Designing a minibinder for a Chloroflexota EAL domain protein

A methionine, sitting on a helix among leucines and a valine, marked the largely hydrophobic binding site on the target, an EAL domain-containing protein from Chloroflexota. The starting design was a 65-residue minibinder that laid two helices and a loop against this surface.

Target sequence: MSELLVGRQPIFNRSMEVYAYELLYRSDQNNQAVFNDGDQATMQVILNSLVEIGLENIVGDSWAFINLTRNFLLGKYPIPLPANRVVLEVLEDVKSDCELVKAVGDLRNAGFMIALDDVSDLNRINPFCDFSPIIKLDLMQIDPFVLPEIAAGVKARGLRLLVHNPEHVGQ

Starting binder sequence: QGLIDENGLDYEAVIARVDNMIAELRRALAEAERSPEKDERYIRGLRRAIGNLEYYKRLLKAIAQ

Predicted complex (target, then binder):
């Protein structure tokens, strides 16, 4: 039973209240995520998320954030997740070229919410502004001297800002 | 065996994984339904989870044709 569940990490709003959960690959002795193209791990997260969303719906309508690889974002594989329950995350290391921006626009038009993960430079937001992306920061990773500029820029663009690891010492 | 390879989604591998997940959930459901202390929320959650996987399996079979 436990192998059907995913790892979860809380995501916080600006008031430091839990807003959503990020669903993560639950690592074990299956080294797929370690040896990574990432698509294998993402597919496993998607399958386990179908279970977790079913179970979690008993207690309420929480958003689930799912990290998608470039191939999933480009539509190479089906995404059977309900658009009204999940937010699709674009990882920081995914190149945001014209092909990706178009594909993300198609996902937005299909009803999915989009998040940009680990934003550390406002220029990364610019290609996606028309899709009203959610901006997520990792408070452990972001340079504290850069944080106020990022937060101000996100607010100036009218975008939602969420955080994880809000304890600066990594608890 | 991987669920995705250089040729894309391995539909048979994914369907097999989904069938195993459904079987595990059906065993958990049967156990929960036999419990004297029925957890109705958990039972509804198990049924919903099974339904999500069965829908995905139907979708995969349709695409694979």
């Amino acid at each position: 039973m436990s192998e059907l569940l995913v790892g979860r990490q809380p995501i916080f709003n600006r008031s430091m209240e839990v807003y959503a959960y990020e669903l993560l690959y639950r690592s074990d002795q299956n080294n797929q995520a370690v040896f990574n193209d990432g698509d294998q791990a993402t597919m496993q997260v998607i399958l386990n998320s179908l279970v977790e969303i079913g179970l979690e719906n008993i207690v309420g309508d929480s958003w689930a954030f799912i990290n998608l690889t470039r191939n999933f974002l480009l539509g190479k594989y089906p995404i059977p997740l309900p658009a009204n329950r999940v937010v699709l995350e674009v990882l920081e290391d995914v190149k945001s070229d014209c092909e990706l921006v178009k594909a993300v626009g198609d996902l937005r038009n299909a009803g999915f919410m989009i998040a940009l993960d680990d934003v550390s430079d406002l220029n990364r937001i610019n290609p996606f502004c028309d899709f009203s992306p959610i901006i997520k920061l990792d408070l452990m990773q972001i340079d504290p001297f850069v944080l106020p500029e990022i937060a101000a820029g996100v607010k100036a663009r009218g975008l939602r800002l969420l955080v994880h690891n809000p304890e600066h010492v990594g608890q | 065996q991987g669920l995705i390879d250089e040729n894309g989604l391995d539909y048979e591998a994914v369907i097999a994984r989904v069938d195993n997940m459904i079987a595990e959930l059906r065993r958990a459901l049967a156990e929960a339904e036999r419990s004297p202390e029925k957890d109705e929320r958990y039972i509804r959650g198990l049924r919903r989870a099974i339904g999500n996987l069965e829908y995905y399996k139907r979708l995969l079979k349709a695409i694979a044709q």

Nothing here was measured: the structures were computed, and each change in binding reflects a model's assessment of the variant's interface. Every trial was made on, and compared with, the best design up to that point, called the parent sequence.

Trial 1. Gly8Ile with Val14Gln gave a much poorer predicted binder. In the parent sequence, Gly8 in the binder's loop only grazed target Tyr77, while Val14 on the first helix packed against target Met43. The variant could not be placed reliably, so its contacts were unknown. A polar glutamine may have been a poor partner for methionine, or the loop may have needed the flexibility of glycine. Neither substitution was kept.

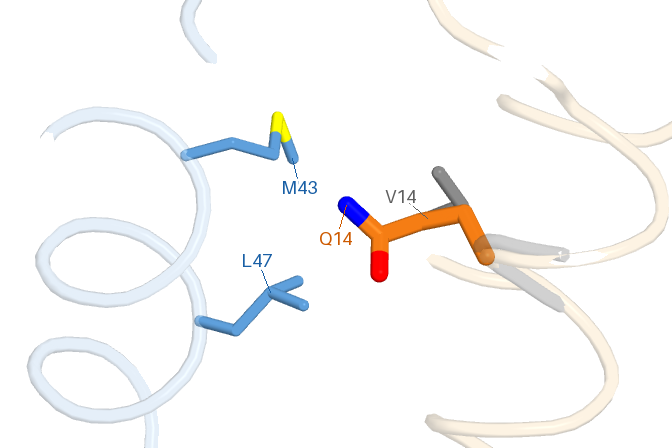
Val14Gln near target Met43 and Leu47, with the variant overlaid on the parent's pose, the old side chain in gray, the new one in orange and target residues in blue. Only one of the repeated predictions is pictured each time, with dashes for its possible hydrogen bonds; the text follows the consensus of the predictions, so the two can differ.

Trial 2. Asn52Arg and Leu59Ile, both on the binder's second helix, were together predicted to be harmful. Asn52 had packed against target Leu50 and hydrogen-bonded to its backbone, whereas arginine retained only the packing. Leu59 had been in marginal contact with target Pro80, and isoleucine rested on Pro78 instead. The lost hydrogen bond was a plausible cause, although the two changes were not separated. The parent sequence stayed as it was.

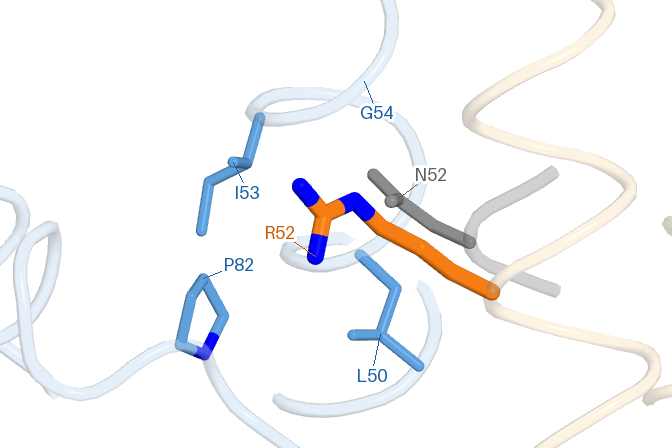
Asn52Arg with target Leu50, Ile53, Gly54 and Pro82.

Trial 3. Arg17Gln produced a better predicted binder. Both the old and the new side chain hydrogen-bonded from the first helix to target Gln44. Further along that helix, binder Glu24 gained contact with target Met1 and binder Leu25 lost contact with target Leu4. These changes did not clearly explain the gain, but a neutral amide may have served the same polar partner without bringing a long, charged side chain to the edge of a hydrophobic patch. Gln17 was carried forward.

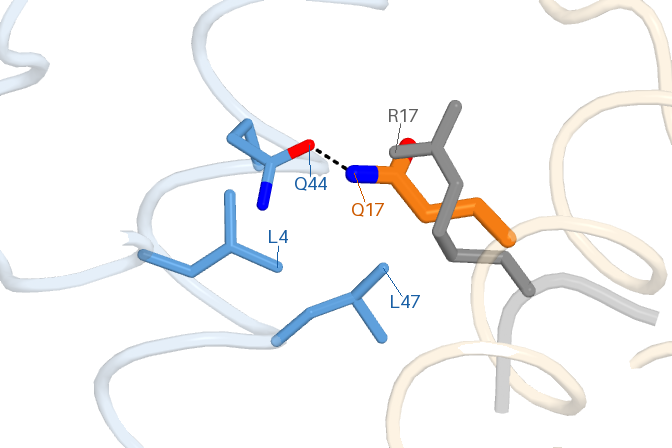
Arg17Gln with target Leu4, Gln44 and Leu47.

Trial 4. Tyr56Phe was predicted to be harmless, leaving the design about level with its parent. Tyr56, on the binder's second helix, lay among target Met43, Ile46, Leu47, Leu50, Pro78 and Pro80, and hydrogen-bonded to the backbone of Pro78. Phenylalanine kept all of that packing but, having no hydroxyl, gave up the hydrogen bond. The ring therefore appeared to matter more than its polar tip in this nonpolar pocket. The substitution was not adopted from this trial.

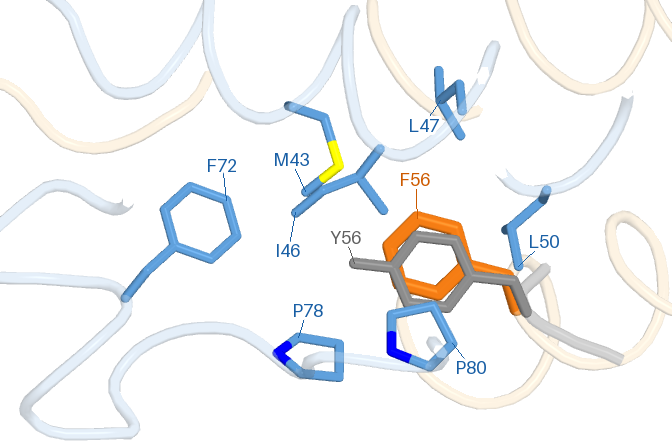
Tyr56Phe among target Met43, Ile46, Leu47, Leu50, Phe72, Pro78 and Pro80.

Trial 5. With Ala64Glu, the design was neither a better nor a poorer predicted binder. The position lay at the end of the binder's second helix, where neither alanine nor glutamate made lasting contact with the target. The added charge presumably faced solvent, and the parent sequence was retained.

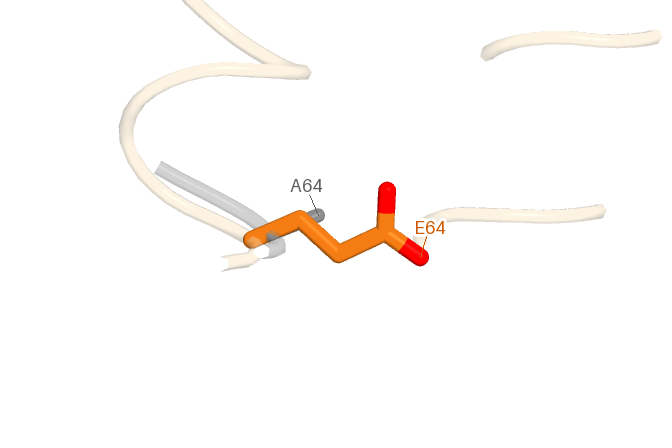
Ala64Glu, with no target residue near enough to be drawn.

Trial 6. The combination of Val14Ile and Tyr56Phe was predicted to be helpful. Isoleucine packed against target Met43 as valine had, with an extra carbon to offer. Phe56 sat among target Met43, Leu47, Leu50, Pro78 and Pro80, without the tyrosine's hydrogen bond or its contact with Ile46. The binder also shifted on the target, losing a backbone hydrogen bond from its Leu9 to target Tyr77 and the packing of its Leu59 on target Pro78. Because Tyr56Phe alone had made little difference to the same parent, the gain probably came from Ile14, perhaps through a closer fit to the methionine, or from the two acting together. Both entered the parent sequence.

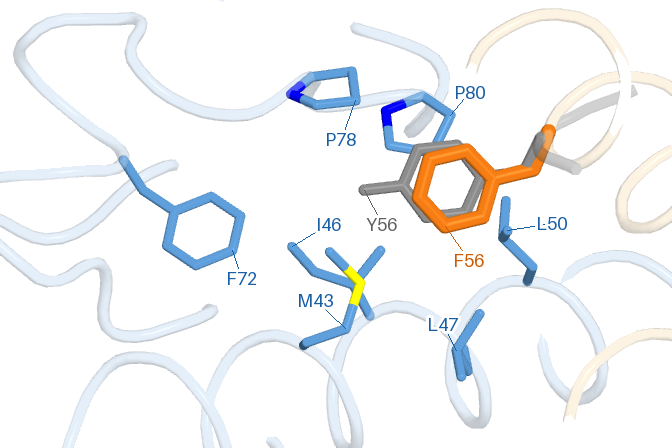
Tyr56Phe with target Met43, Ile46, Leu47, Leu50, Phe72, Pro78 and Pro80.

Trial 7. Leu25Phe plus Ala49Gln made a far poorer predicted binder. Leu25 on the first helix and Ala49 on the second had both packed against target Val51. No dependable binding arrangement emerged for the variant. Both replacements were larger and may have crowded the valine, with glutamine also bringing a polar group to a nonpolar contact. The pair was discarded.

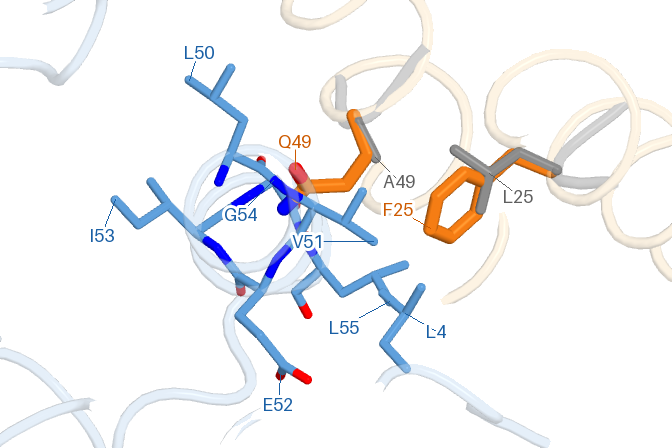
Ala49Gln and Leu25Phe, overlaid on the parent's pose, with target Leu4, Leu50, Val51, Glu52, Ile53, Gly54 and Leu55.

Trial 8. Gln17Glu and Arg48Lys were jointly predicted to be very harmful. In the parent sequence, Gln17 hydrogen-bonded to target Gln44 and packed on Leu47, but glutamate hardly reached either. Arg48, on the second helix, had lain against target Gly54 and Glu56, with a hydrogen bond to the backbone of the first and a salt bridge to the second. Lysine kept only the packing on Gly54. Binder Tyr11 and Tyr42 also came away from target Tyr77 and Leu55, respectively. Polar links had been lost on both helices, so either substitution could have contributed, and neither was kept.

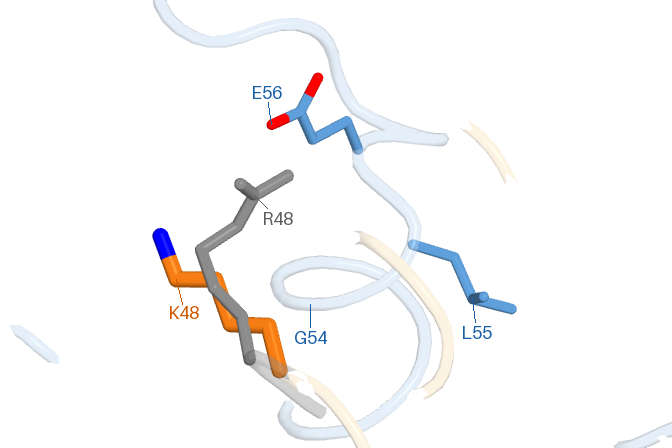
Arg48Lys with target Gly54, Leu55 and Glu56.

Trial 9. The variant carrying Gln17Leu and Arg48Tyr was a much poorer predicted binder. Leucine could not reproduce the hydrogen bond to target Gln44 and, despite being hydrophobic, only skimmed Leu47. Tyrosine still packed on target Gly54 but replaced neither the backbone hydrogen bond nor the salt bridge to Glu56. The binder moved, and its Tyr11 lost contact with target Tyr77. Nonpolar or aromatic bulk seemed no substitute for this pair of polar side chains, and the parent sequence stood.

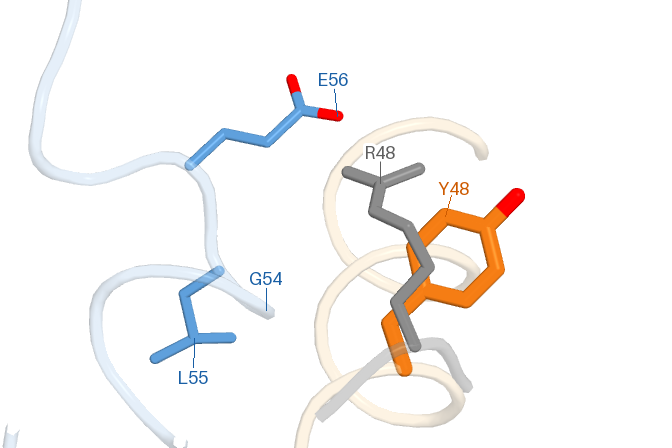
Arg48Tyr with target Gly54, Leu55 and Glu56.

Trial 10. Glu24Lys with Leu59Pro was predicted to be strongly harmful. Binder position 24 had no persistent target contact before or after, and position 59 lost only a slight touch on target Pro80. The contacts did little to explain so large a drop. Proline lacks the backbone NH that a helix needs, so it may have distorted the second helix just one turn from Phe56, although an effect of the charge reversal could not be excluded. Both substitutions were dropped.

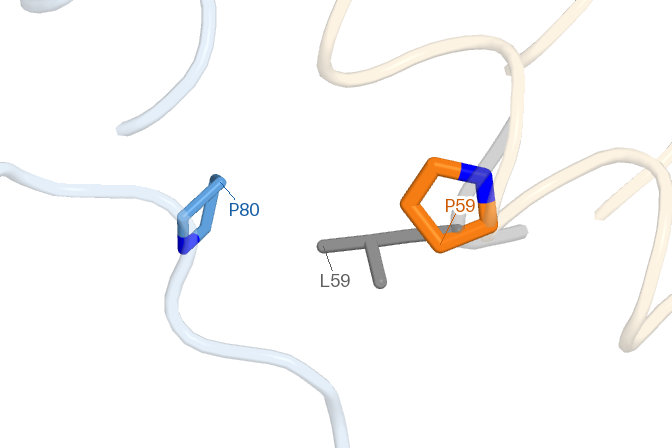
Leu59Pro with target Pro80.

Trial 11. A far poorer predicted binder resulted from Gln17Ser and Ala49Leu, which were not retained. The model found no convincing placement for this variant. Serine was probably too short to reach target Gln44 and Leu47 as Gln17 had, and leucine may have been too large for the spot where Ala49 met target Val51. As in trial 7, enlarging residue 49 accompanied the loss of a clear pose, but again a second substitution could have been responsible.

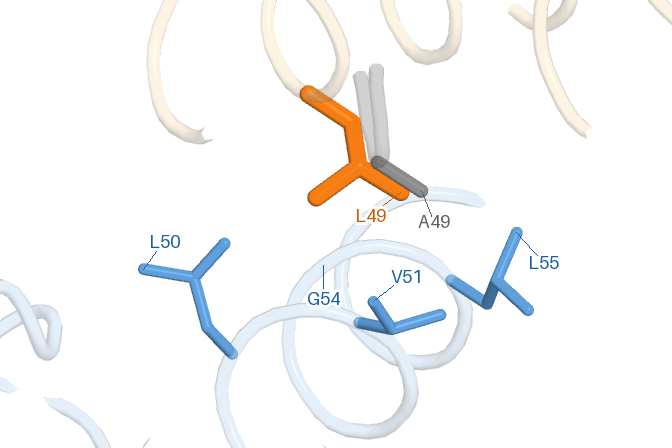
Ala49Leu, overlaid on the parent's pose, with target Leu50, Val51, Gly54 and Leu55.

Trial 12. Gly2Arg together with Gly45Asp was predicted to be very harmful. Position 2, in the binder's opening loop, made no stable target contact as either residue. Gly45 on the second helix had lightly touched target Gly54 and Leu55, whereas aspartate pressed on Leu55 and brought a negative charge close to target Glu56. Binder Ala49 gained contact with target Gly54 and Leu55, and binder Phe56 with target Ile46, while binder Tyr42 left Leu55. Repulsion between the acids may have outweighed the new packing, though Asp45 was not tested alone. The parent sequence was unchanged.

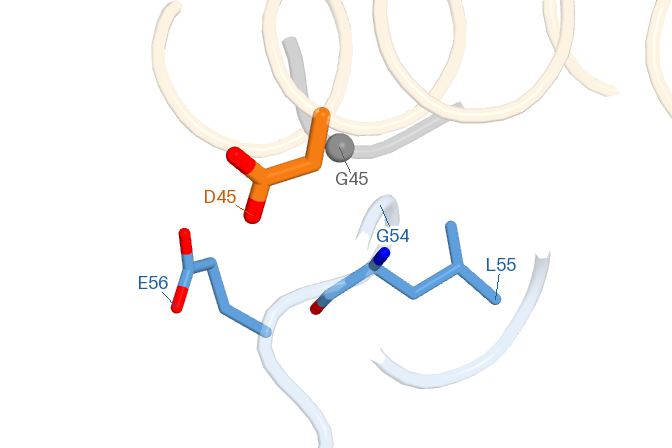
Gly45Asp with target Gly54, Leu55 and Glu56.

Trial 13. Arg48Lys by itself gave a poorer predicted binder. Lysine still packed on target Gly54 and this time formed a salt bridge with Glu56. However, the hydrogen bond to the Gly54 backbone and the packing on Glu56 disappeared, as did the salt bridge from binder Arg41 to Glu56. Positive charge was apparently not enough: arginine's broad guanidinium group can serve a backbone carbonyl and a carboxylate at once. The milder loss than in trial 8 suggested that Glu17 had added to the damage there. Arg48 was retained.

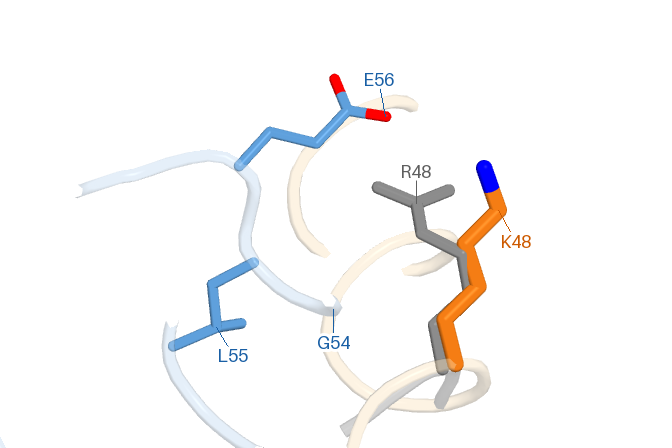
Arg48Lys with target Gly54, Leu55 and Glu56.

Trial 14. Asn52Leu was predicted to be highly harmful. Leucine, similar in size to asparagine, still packed against target Leu50 but could not hydrogen-bond to its backbone. A new contact between binder Ala49 and target Gly54 did not compensate. Arginine had lost the same bond in trial 2, which supported the inference that this position needed a well-placed donor even amid hydrophobic neighbors. Asn52 stayed in the parent sequence.

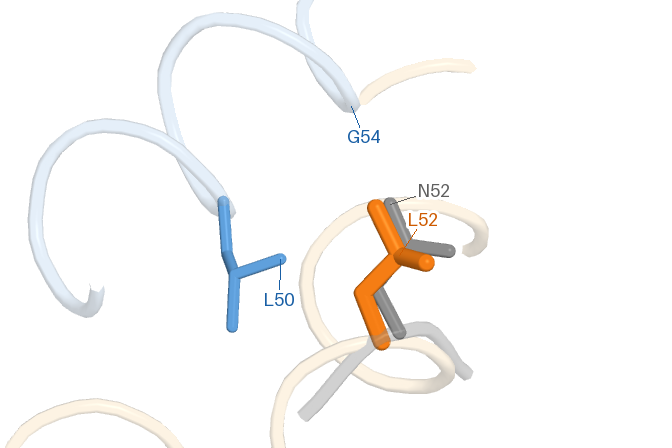
Asn52Leu with target Leu50 and Gly54.

Trial 15. Leu53Ser made the design a poorer predicted binder. From the second helix, Leu53 had packed against target Leu50 and Val51, while the small, polar serine only brushed Leu47 and Val51. Binder Tyr11, Tyr42 and Phe56 lost their contacts with target Tyr77, Leu55 and Pro78, respectively. Asp5 and Asn7 in the binder's loop gained hydrogen bonds to target Tyr77, but these seemingly could not repay the loss of central hydrophobic packing. The substitution was not kept.

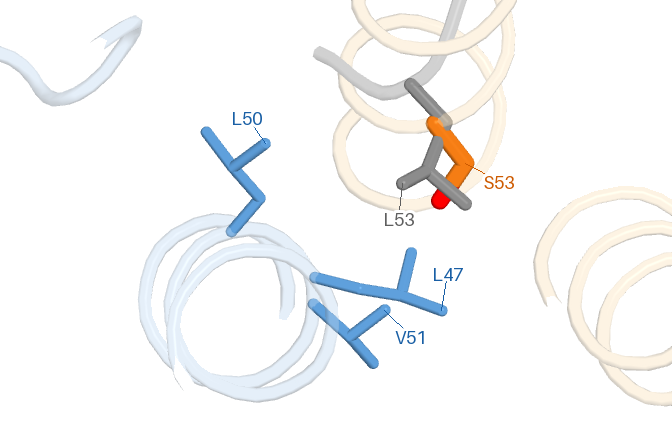
Leu53Ser with target Leu47, Leu50 and Val51.

Trial 16. Glu6Leu and Asn7Tyr were, as a pair, predicted to be harmful. Both lay in the binder's opening loop, where position 6 had no regular target contact in either form. Asn7 had grazed target Lys76 and Tyr77, and tyrosine grazed only Tyr77. The larger nonpolar surface thus found no real packing, but these small contact changes left the loss largely unexplained. Neither substitution was carried forward.

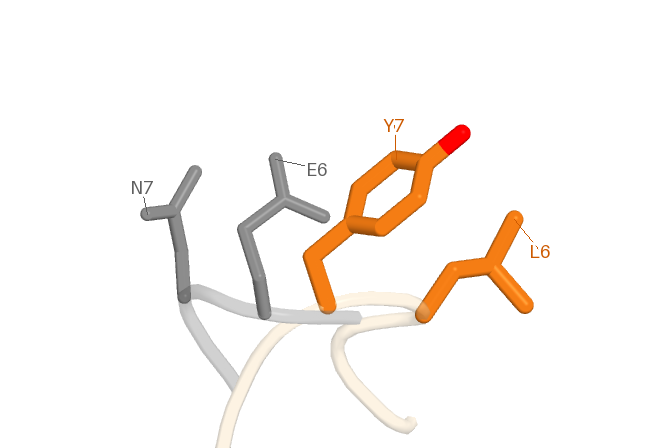
Asn7Tyr and Glu6Leu, with the parent overlaid on the variant's pose and no target residue near enough to be drawn.

The best design overall was the one from trial 6, carrying Val14Ile, Arg17Gln and Tyr56Phe. It was a far better predicted binder than the starting design, and its interface was modelled with confidence.

Final binder sequence: QGLIDENGLDYEAIIAQVDNMIAELRRALAEAERSPEKDERYIRGLRRAIGNLEYFKRLLKAIAQ

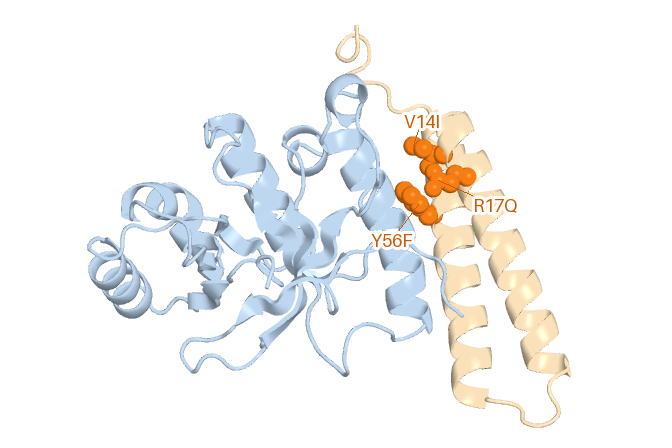
The whole final complex, with the target in pale blue, the binder in pale orange and the side chains that differ from the start as orange spheres.

The predictions favored close nonpolar packing along target Met43, Leu47, Leu50 and Val51. On the binder, this meant an aromatic ring at position 56 reaching toward target Pro78 and Pro80, with the hydroxyl optional, a leucine-like side chain at 53 and, less certainly, isoleucine at 14. Binder Val18 and Met21 on target Leu47, Tyr42 and Leu46 on target Leu55, and Leu9 and Tyr11 on target Tyr77 extended this surface but were never varied.

Around that core, the predictions favored specific polar side chains: a neutral glutamine at binder position 17 for target Gln44, asparagine at 52 for the target Leu50 backbone, and arginine at 48 for target Glu56 and the Gly54 backbone. They argued against leucine at 52, serine at 53 and even lysine at 48. On the weaker evidence of paired substitutions, they also disfavored a polar residue at binder position 14, extra bulk at 25 and 49 beside target Val51, an acid at 45 near target Glu56, and proline within the second helix.